Mutating a nanobody against a bacterial metallopeptidase family protein

Target, a bacterial metallopeptidase family protein: MAATDFDQLVKRALKRIPAEFREIMQRENIAVVVLDWPDPQLVEEVLGDKTDLLYGLFTGIPLPDRQTQDMELPNIIHLFRGPLEQDFPAPGELEREVAITLFHEIGHFMGMDEETLEKRGYG

Starting nanobody, numbered sequentially along the chain: QVQLVESGGGMVQPGGSLRLSCAASGFTGRPLQMSWVRRAPGKGPEWVSTIHGISGIKSYADSVKGRFTISRDNAKNTLYLQMNSLKPEDTALYYCTAVSLRRDGNDVSQEQYWGQGTQVTVSS

Modelled complex:
Amino acid sequence: MAATDFDQLVKRALKRIPAEFREIMQRENIAVVVLDWPDPQLVEEVLGDKTDLLYGLFTGIPLPDRQTQDMELPNIIHLFRGPLEQDFPAPGELEREVAITLFHEIGHFMGMDEETLEKRGYG
Amino acid sequence: QVQLVESGGGMVQPGGSLRLSCAASGFTGRPLQMSWVRRAPGKGPEWVSTIHGISGIKSYADSVKGRFTISRDNAKNTLYLQMNSLKPEDTALYYCTAVSLRRDGNDVSQEQYWGQGTQVTVSS
Repeated sequence: MAATDFDQLVKRALKRIPAEFREIMQRENIAVVVLDWPDPQLVEEVLGDKTDLLYGLFTGIPLPDRQTQDMELPNIIHLFRGPLEQDFPAPGELEREVAITLFHEIGHFMGMDEETLEKRGYG
Repeated sequence: QVQLVESGGGMVQPGGSLRLSCAASGFTGRPLQMSWVRRAPGKGPEWVSTIHGISGIKSYADSVKGRFTISRDNAKNTLYLQMNSLKPEDTALYYCTAVSLRRDGNDVSQEQYWGQGTQVTVSS
């Protein structure tokens, strides 16, 4: 899929996540940045195996761990198109998985664990 | 073990330039992001600039856009801040900070580290 088409898919996927999460993205100025593939060293650091597929990664300090509410650092969710398209080649499935990925990364920003995220209905 | 060491601060006249450096050591991988934060006398911390390690995207506070340039030498794991057209209001203690991954068994978290700061004084 072309990069511009994937960007439009990401916009649609954002509409599928709960409004609470979208409001947090706006309030905290969280940007979504699309890259083709993660560096294998990054994959090893995050997943413990550089041959695994990493779909996304939040970069920044989660809300519960922030030390001052007046200091704002830029937050980015990186999405990795290559891994996502490889595992979810059908367009409808790709959009759903991008939404799941975004939901989980925003949830990590909010300090939620995996059990809480699945309970909120994005399993 | 993780250390961030700032240098390059000093006294300069308005309109002058300085280049700050931040040497990073003790990280197992490259930091996910590195930033400059400053604290002016009597004020709280103010974010200045960030470079993201994954994407290379750079961002700046409005007060410094066009005057400051952040950069990183990946081989030396050193962060720089080129400060041009300095103003008295840029007087502050400038801190380097970095976010990196920490893996503890199956738990992966992001941790933020701070340097001790380097003083920049712009005298009118």

Every structure and binding outcome here is a computed prediction, and none has been measured.

1. The binder's His52 rests on target Ile76, and its Ile54 on target Leu42, His78 and Phe80. Does His52→Phe/Ile54→Leu weaken or strengthen the predicted grip? Result: Neither; it is essentially unchanged, and the starting design remains the running best. Phe52 adds contact with target Thr59 and Pro74, while Leu54 loses target Phe80 and binder Ser55 leaves target Leu35. The gains and losses may cancel.

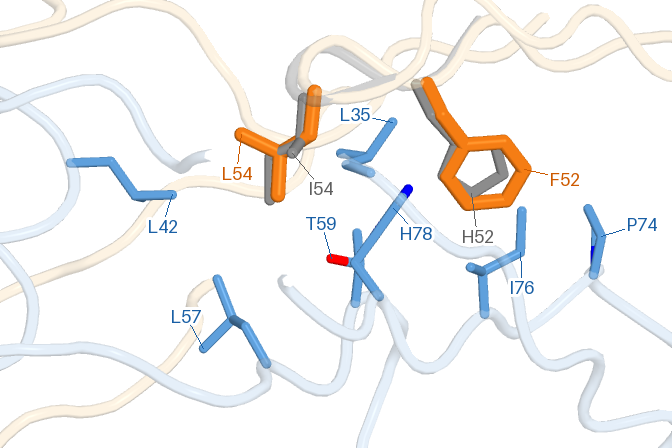
His52→Phe/Ile54→Leu, with old side chains gray, new ones orange and target residues blue, including Leu42, Thr59, Pro74, Ile76 and His78. Throughout, dashed lines are the polar contacts of just the one model drawn; only those that persist from model to model count as bonds in the text.

2. Binder Ile54 meets target Leu42, His78 and Phe80, while binder Ser59 only grazes target Pro74. True or false: with Ile54→Ala/Ser59→Asp, predicted binding falls short of the running best. Result: True, the mutant is expected to bind less well. Ala54 reaches only target His78, and Asp59 is as peripheral as the serine was. Alanine is probably too small for this largely hydrophobic patch, though the added charge could also matter.

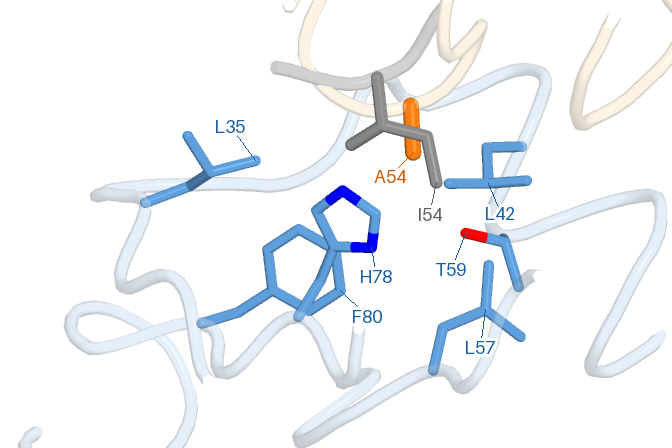
Ile54→Ala beside target Leu42, His78 and Phe80.

3. In the binder's CDR3 loop, Leu101 lies against target Glu45 and Val46, and Gln110 hydrogen-bonds to the backbone of target Phe58 and Gly60. True or false: Leu101→Trp/Gln110→Thr would boost predicted affinity. Result: False; computed affinity drops sharply. The mutant cannot be placed reliably on the target, so contacts offer no explanation. Tryptophan may be too bulky, or threonine too short to reach the target backbone.

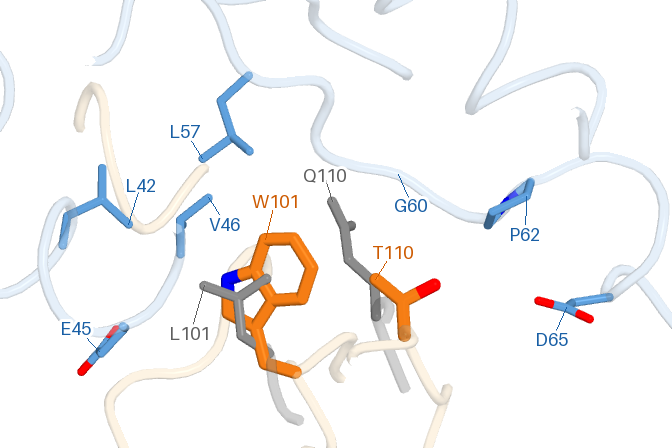
Leu101→Trp/Gln110→Thr with target Glu45, Val46, Leu57 and Gly60.

4. Binder Gly29, in CDR1, scarcely reaches Glu45 on a target helix, and binder His52, in CDR2, sits on target Ile76. Claim: Gly29→Phe/His52→Phe leaves predicted binding about equal. True or false? Result: False; the mutant is predicted to bind better and becomes the running best. Phe29 lies against target Glu45, and Phe52 covers target Thr59, Pro74, Ile76 and His78. Both rings plausibly bury more surface. Phe52 brings no net gain in mutant 1, which points toward Phe29, but neither mutation is tested alone.

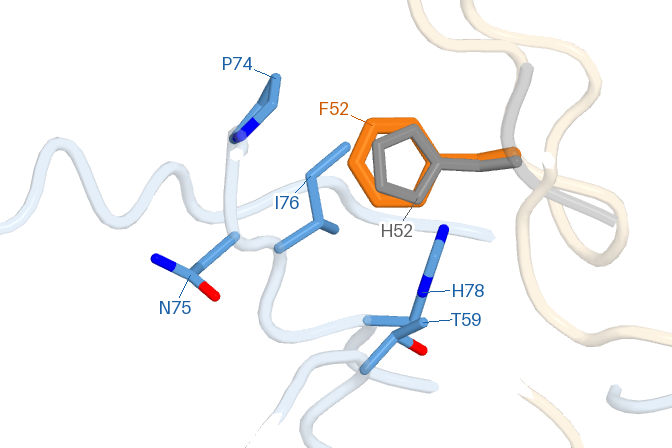
His52→Phe among target Thr59, Pro74, Ile76 and His78.

5. The binder's Phe29 now touches target Glu45, its Val99 touches target Ile61, and its Gln110 bonds to the backbone of target Phe58 and Gly60. Does Phe29→Lys/Val99→Gln/Gln110→Tyr loosen or tighten the modelled grip? Result: It greatly loosens the modelled grip. Lys29 hardly meets target Glu45 despite their opposite charges. Gln99 bonds to the target backbone at Gly60 and Tyr110 at Phe58, but binder Gln33, Ser55 and Ile57 all lose packing contacts. The replacement bonds apparently cannot offset a poorer overall fit.

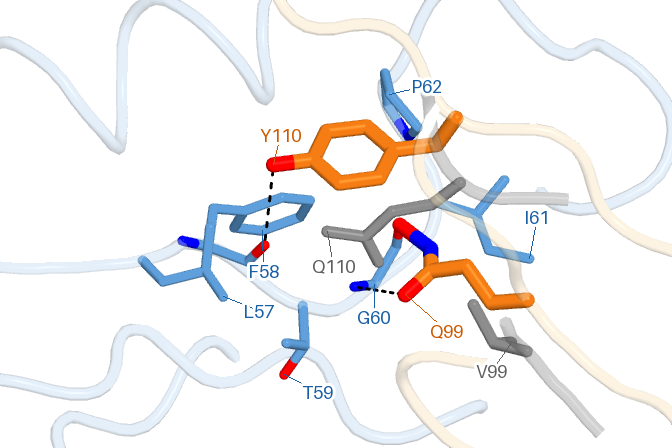
Val99→Gln/Gln110→Tyr along target Phe58, Gly60, Ile61 and Pro62.

6. Target Glu45 has binder Phe29 against it and binder Arg103 hydrogen-bonded to its backbone. True or false: with Phe29→Leu/Arg103→Ile, the binder is no longer predicted to match the running best. Result: True, it is expected to bind far less well. Leu29 still contacts target Glu45, but Ile103 only brushes it, and its side chain cannot donate a hydrogen bond. Losing the ring, the bond or a positive charge near this acidic helix could each contribute.

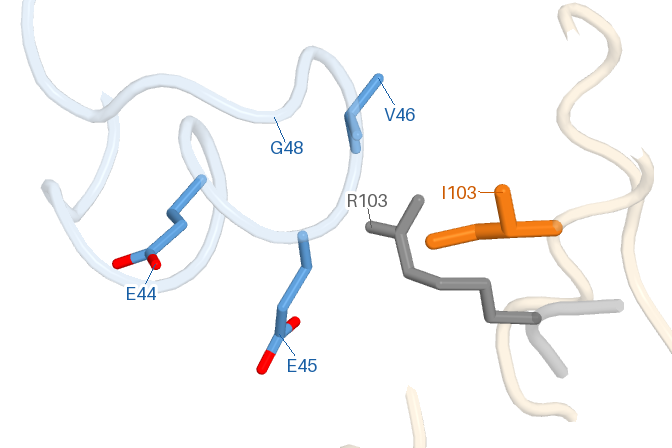
Arg103→Ile near target Glu44, Glu45, Val46 and Gly48.

7. The binder's Phe29 contacts target Glu45, its Ile54 target Leu42, His78 and Phe80, and its Gln112 target Ile61. True or false: Phe29→Gly/Ile54→Leu/Gln112→Asp would raise predicted affinity. Result: False; computed affinity falls steeply. Gly29 and Asp112 make only glancing contacts, Leu54 makes no consistent one, and binder Ser55 and Leu101 lose some packing. Leu54 is tolerated in mutant 1, so the likelier causes are the missing ring and a carboxylate beside the target's hydrophobic Ile61.

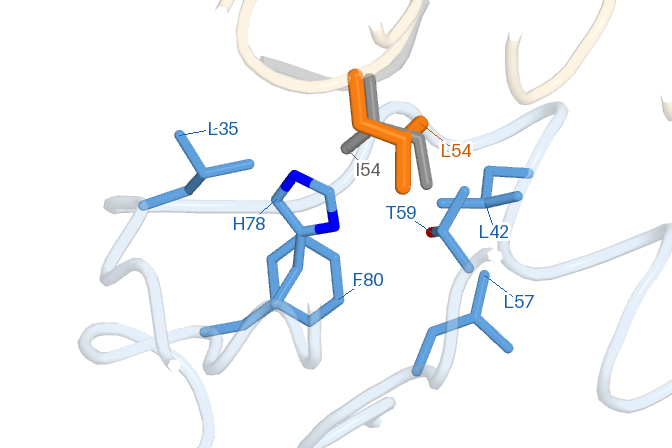
Ile54→Leu with target Leu35, Leu42, His78 and Phe80.

8. Binder Ile57 rests on target Val33 and Ile76, while binder Val108 skims target Glu45 and Val46. Claim: the Ile57→Trp/Val108→Arg mutant and the running best are predicted to bind about equally. True or false? Result: True, they are about equal in the prediction, and the mutations are not kept. Trp57 retains the same partners. Arg108 lies on target Val46, bonds to the backbone of target Gly56 and forms a salt bridge with target Glu105. However, binder Arg103 loses its bond to target Glu45, and binder Ser55 its packing against target His78. The new interactions may merely replace old ones.

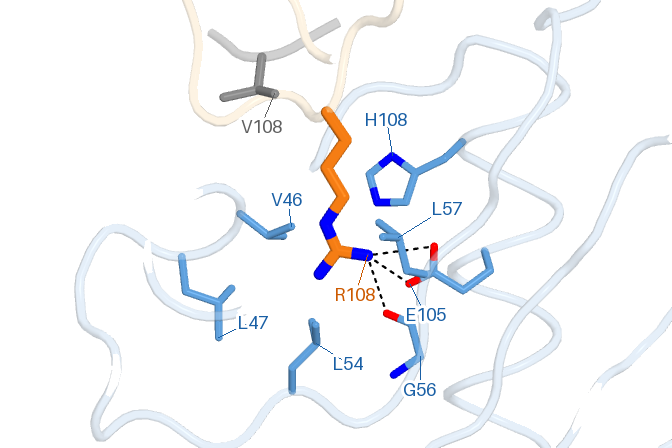
Val108→Arg near target Val46, Gly56 and Glu105, with the old binder laid onto the new pose.

9. Binder Leu32 sits on Thr59 in a target strand, and binder Arg103 bonds to the backbone of target Glu45. Does Leu32→Glu/Arg103→Asn weaken or strengthen the predicted grip? Result: It weakens the predicted grip. Both new residues make only marginal contact, and a new bond from binder Gln33 to the backbone of target Pro74 does not compensate. Glutamate is probably costly to bury where leucine sat, and asparagine lacks arginine's reach and charge.

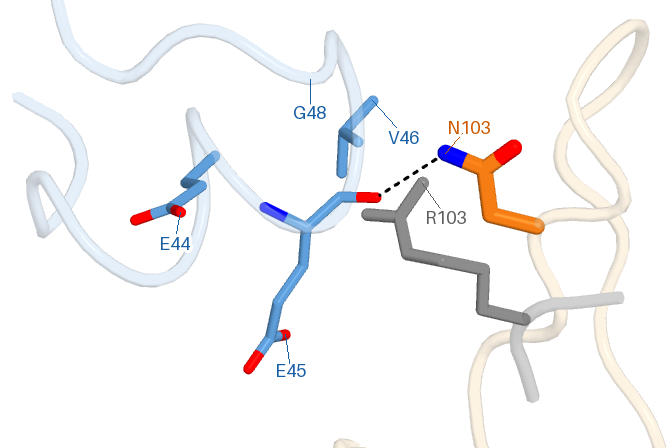
Arg103→Asn beside target Glu44, Glu45 and Val46.

10. The binder's Ser35 grazes target Leu73, and its Phe52 covers target Thr59, Pro74, Ile76 and His78. Its Ser55 touches target Leu35 and hydrogen-bonds to target His78. True or false: with Ser35→Leu/Phe52→Met/Ser55→Thr, predicted binding falls below the running best. Result: False; it is expected to bind about as well, and the running best stands. The binder adopts a different pose, with Met52 on target Pro38, Asp39 and Leu42, and Thr55 bonded to target Asp39. The tie therefore says little about how these residues suit the original site.

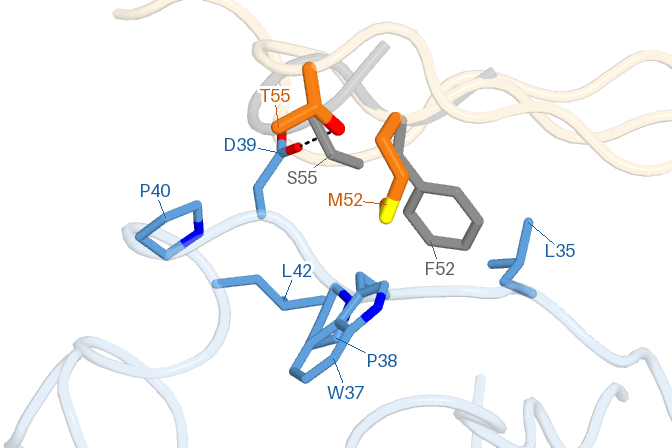
Phe52→Met/Ser55→Thr near target Pro38, Asp39 and Leu42, with the old binder laid onto the new pose.

11. Binder Phe29 contacts target Glu45, binder Leu32 contacts target Thr59, and binder Glu111 has no regular partner. True or false: Phe29→Tyr/Leu32→Ile/Glu111→Tyr would boost predicted affinity. Result: False; computed affinity stays level, and nothing is carried forward. Tyr29 lies along target Gln41, Leu42 and Glu45 and hydrogen-bonds to target Asp39. Ile32 keeps target Thr59, and Tyr111 remains unengaged. The conservative changes seem to preserve the fit, while the extra bond may only repay the cost of displacing water.

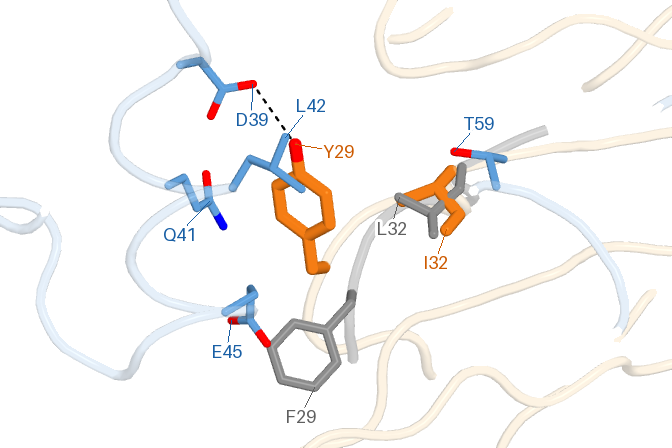
Phe29→Tyr/Leu32→Ile with target Asp39, Gln41, Leu42, Glu45 and Thr59.

12. Binder Phe29 and Arg103 both engage target Glu45, and binder Gln33 leans on target Thr59. Claim: Phe29→Val/Gln33→His/Arg103→Trp is predicted to bind about as well as the running best. True or false? Result: False; predicted binding is far worse. No dependable pose emerges, so the loss cannot be traced to particular contacts. As in mutant 6, the ring at binder position 29 and the arginine at 103 disappear together.

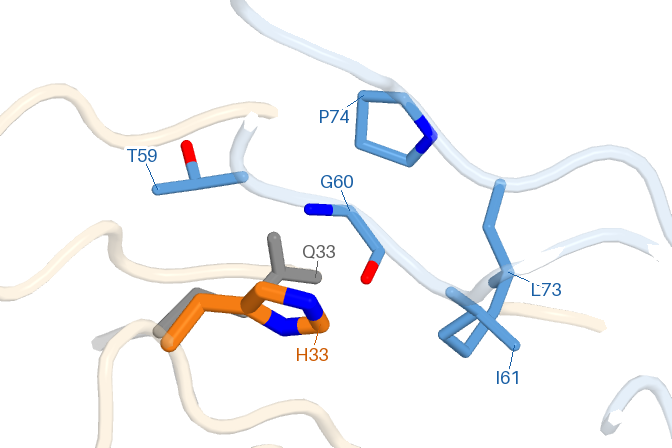
Gln33→His with target Thr59, Ile61, Leu73 and Pro74.

13. Binder Ile54 meets target Leu42, His78 and Phe80, while Val99 and Gln112 of the binder's CDR3 both touch target Ile61. Does Ile54→Leu/Val99→Ile/Gln112→Leu loosen or tighten the modelled grip? Result: It tightens the modelled grip, and this mutant becomes the running best. Ile99 spans target Gly60 and Ile61, Leu112 reaches target Leu73, and Leu54 keeps target Leu42 and His78. Binder Thr28 gains a backbone hydrogen bond to target Gln41 and binder Leu32 reaches target Leu57, although binder Ser55 and Ile57 shed some packing. Since Leu54 accompanies no gain earlier, better hydrophobic coverage of the target loops by Ile99 and Leu112 is the likelier cause.

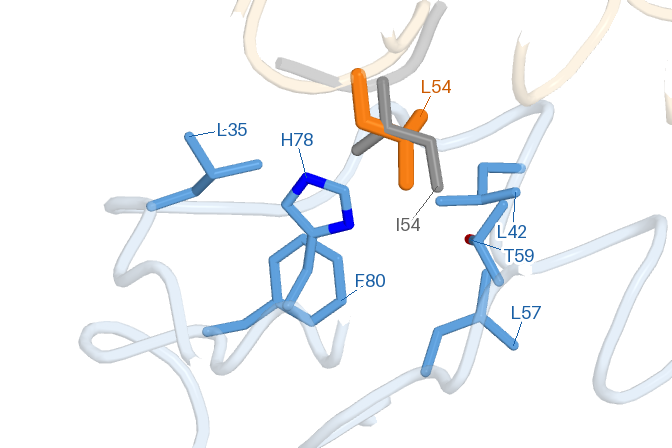
Ile54→Leu among target Leu42, Leu57, His78 and Phe80.

14. The binder's Thr28 bonds through its backbone to target Gln41, its Thr50 rests on target Pro74, and its Gln110 bonds to the backbone of target Phe58 and Gly60. True or false: with Thr28→Ile/Thr50→Asp/Gln110→Ala, predicted binding falls short of the running best. Result: True, it is expected to bind much less well. Ile28 and Ala110 lose those bonds, and binder Phe29, Leu32 and Pro45 lose packing. Asp50 stays against target Pro74. Removing the glutamine amide and pressing a charge against proline are both plausible costs.

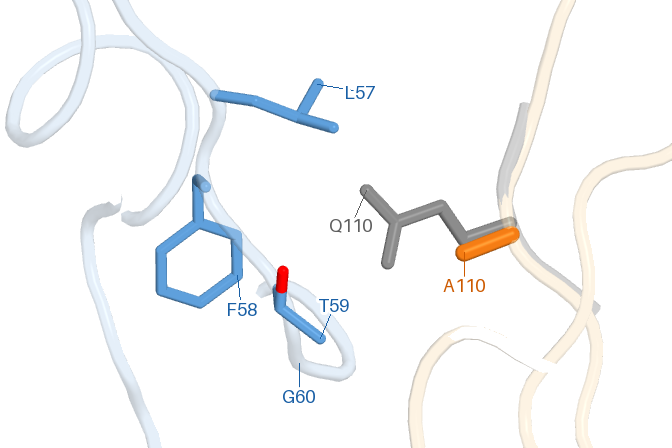
Gln110→Ala beside target Leu57, Phe58, Thr59 and Gly60.

15. The binder's Phe29 now lies along target Gln41, Leu42 and Glu45, its Ile57 on target Val33, and its Ile99 on target Gly60 and Ile61. True or false: Phe29→Gly/Ile57→Val/Ile99→Val would raise predicted affinity. Result: False; computed affinity goes down. Val57 holds target Val33 and adds target Ile76, but Gly29 and Val99 scarcely reach the target, and binder Thr28 loses its bond. Shrinking binder residues 29 and 99 probably leaves useful surface uncovered.

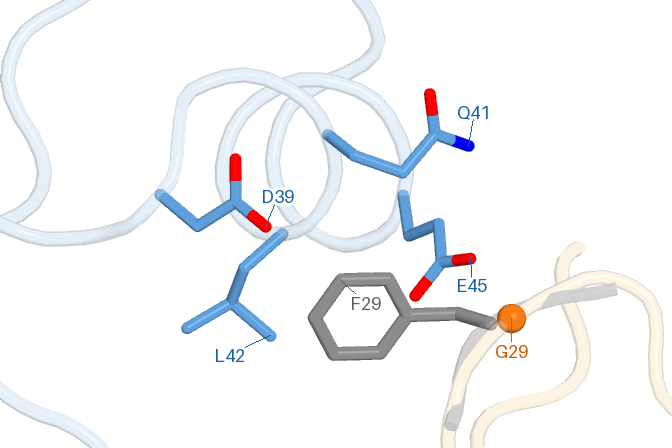
Phe29→Gly beside target Asp39, Gln41, Leu42 and Glu45.

16. Binder Arg30, in CDR1, forms a salt bridge with target Asp39, whereas binder Lys58 has no lasting target contact. Claim: Arg30→Ser/Lys58→Thr leaves predicted binding about equal. True or false? Result: False; the mutant is predicted to bind far worse. Neither new residue engages the target, binder Thr28 loses target Gln41, and binder Val108 loses target Val46. The salt bridge may anchor CDR1, though an indirect role for Lys58 cannot be excluded.

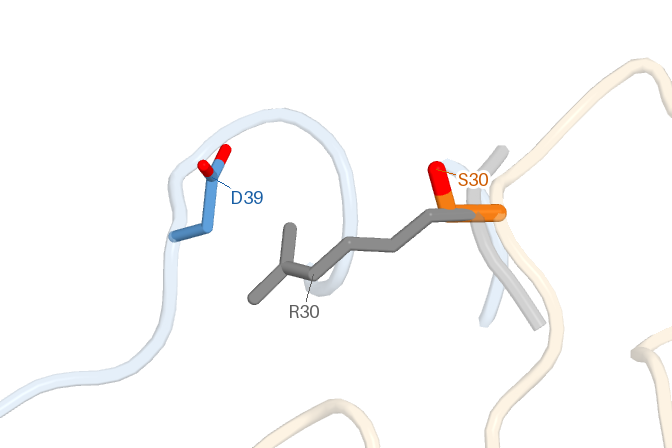
Arg30→Ser next to target Asp39.

17. Binder Phe29 covers target Gln41, Leu42 and Glu45, and binder Ile99 covers target Gly60 and Ile61. Does Phe29→Gly/Ile99→Val weaken or strengthen the predicted grip? Result: It weakens the predicted grip. Gly29 makes a backbone hydrogen bond to target Glu45, but the ring's packing is gone, Val99 has no stable contact, and binder Leu112 leaves target Leu73. The loss in mutant 15 thus does not require Ile57→Val. Bulk at binder position 29, 99 or both appears to matter.

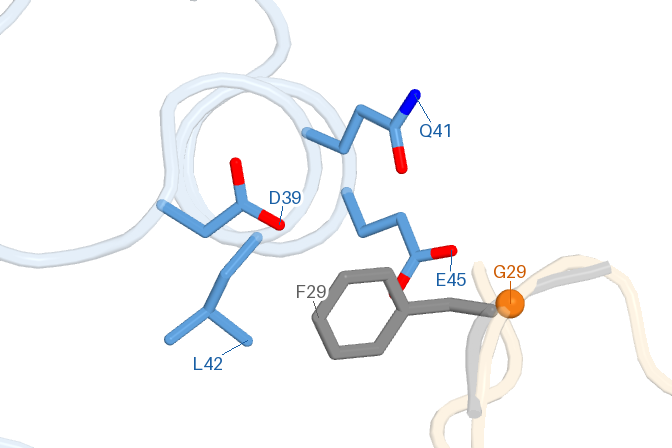
Phe29→Gly with target Asp39, Gln41, Leu42 and Glu45.

The best design overall is mutant 13, which carries Gly29→Phe/His52→Phe/Ile54→Leu/Val99→Ile/Gln112→Leu. It is predicted to bind far better than the starting nanobody, with moderate confidence in the modelled interface.

Final sequence: QVQLVESGGGMVQPGGSLRLSCAASGFTFRPLQMSWVRRAPGKGPEWVSTIFGLSGIKSYADSVKGRFTISRDNAKNTLYLQMNSLKPEDTALYYCTAISLRRDGNDVSQELYWGQGTQVTVSS

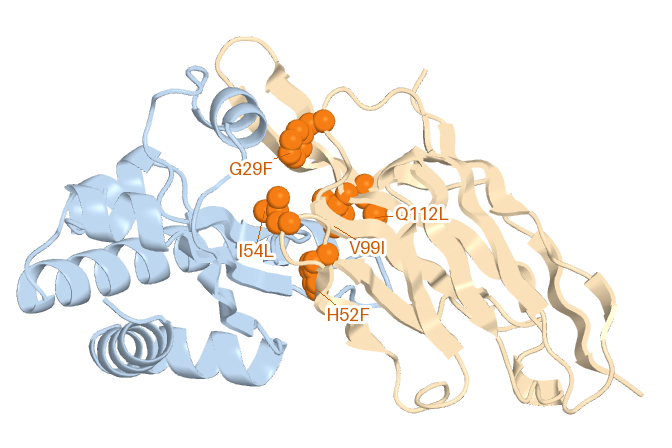
The final complex, with the target pale blue, the binder pale orange and the side chains that differ from the start as orange spheres.

The predictions favor broad hydrophobic coverage of this target. That means an aromatic ring at binder position 29 against the target helix bearing Gln41, Leu42 and Glu45, and leucine or isoleucine at binder position 32 over target Thr59. In the binder's CDR2, they favor Phe52 over target Pro74 and Ile76, and leucine or isoleucine at 54 against target Leu42 and His78. In its CDR3, Ile99 and Leu112 suit target Ile61 and Leu73, while the unmutated framework covers target Met71 and Pro74.

The favored polar contacts run from binder Arg30 to target Asp39, from binder Gln110 to the backbone of target Phe58 and Gly60, and from binder Arg103 to the target backbone around Glu45, although mutant 8 gives up that last bond at no net cost. The predictions disfavor replacing these three residues, shrinking binder positions 29, 54 or 99, and placing acidic side chains at binder positions 32, 50 or 112. Because every mutant combines mutations, each of these preferences remains an inference.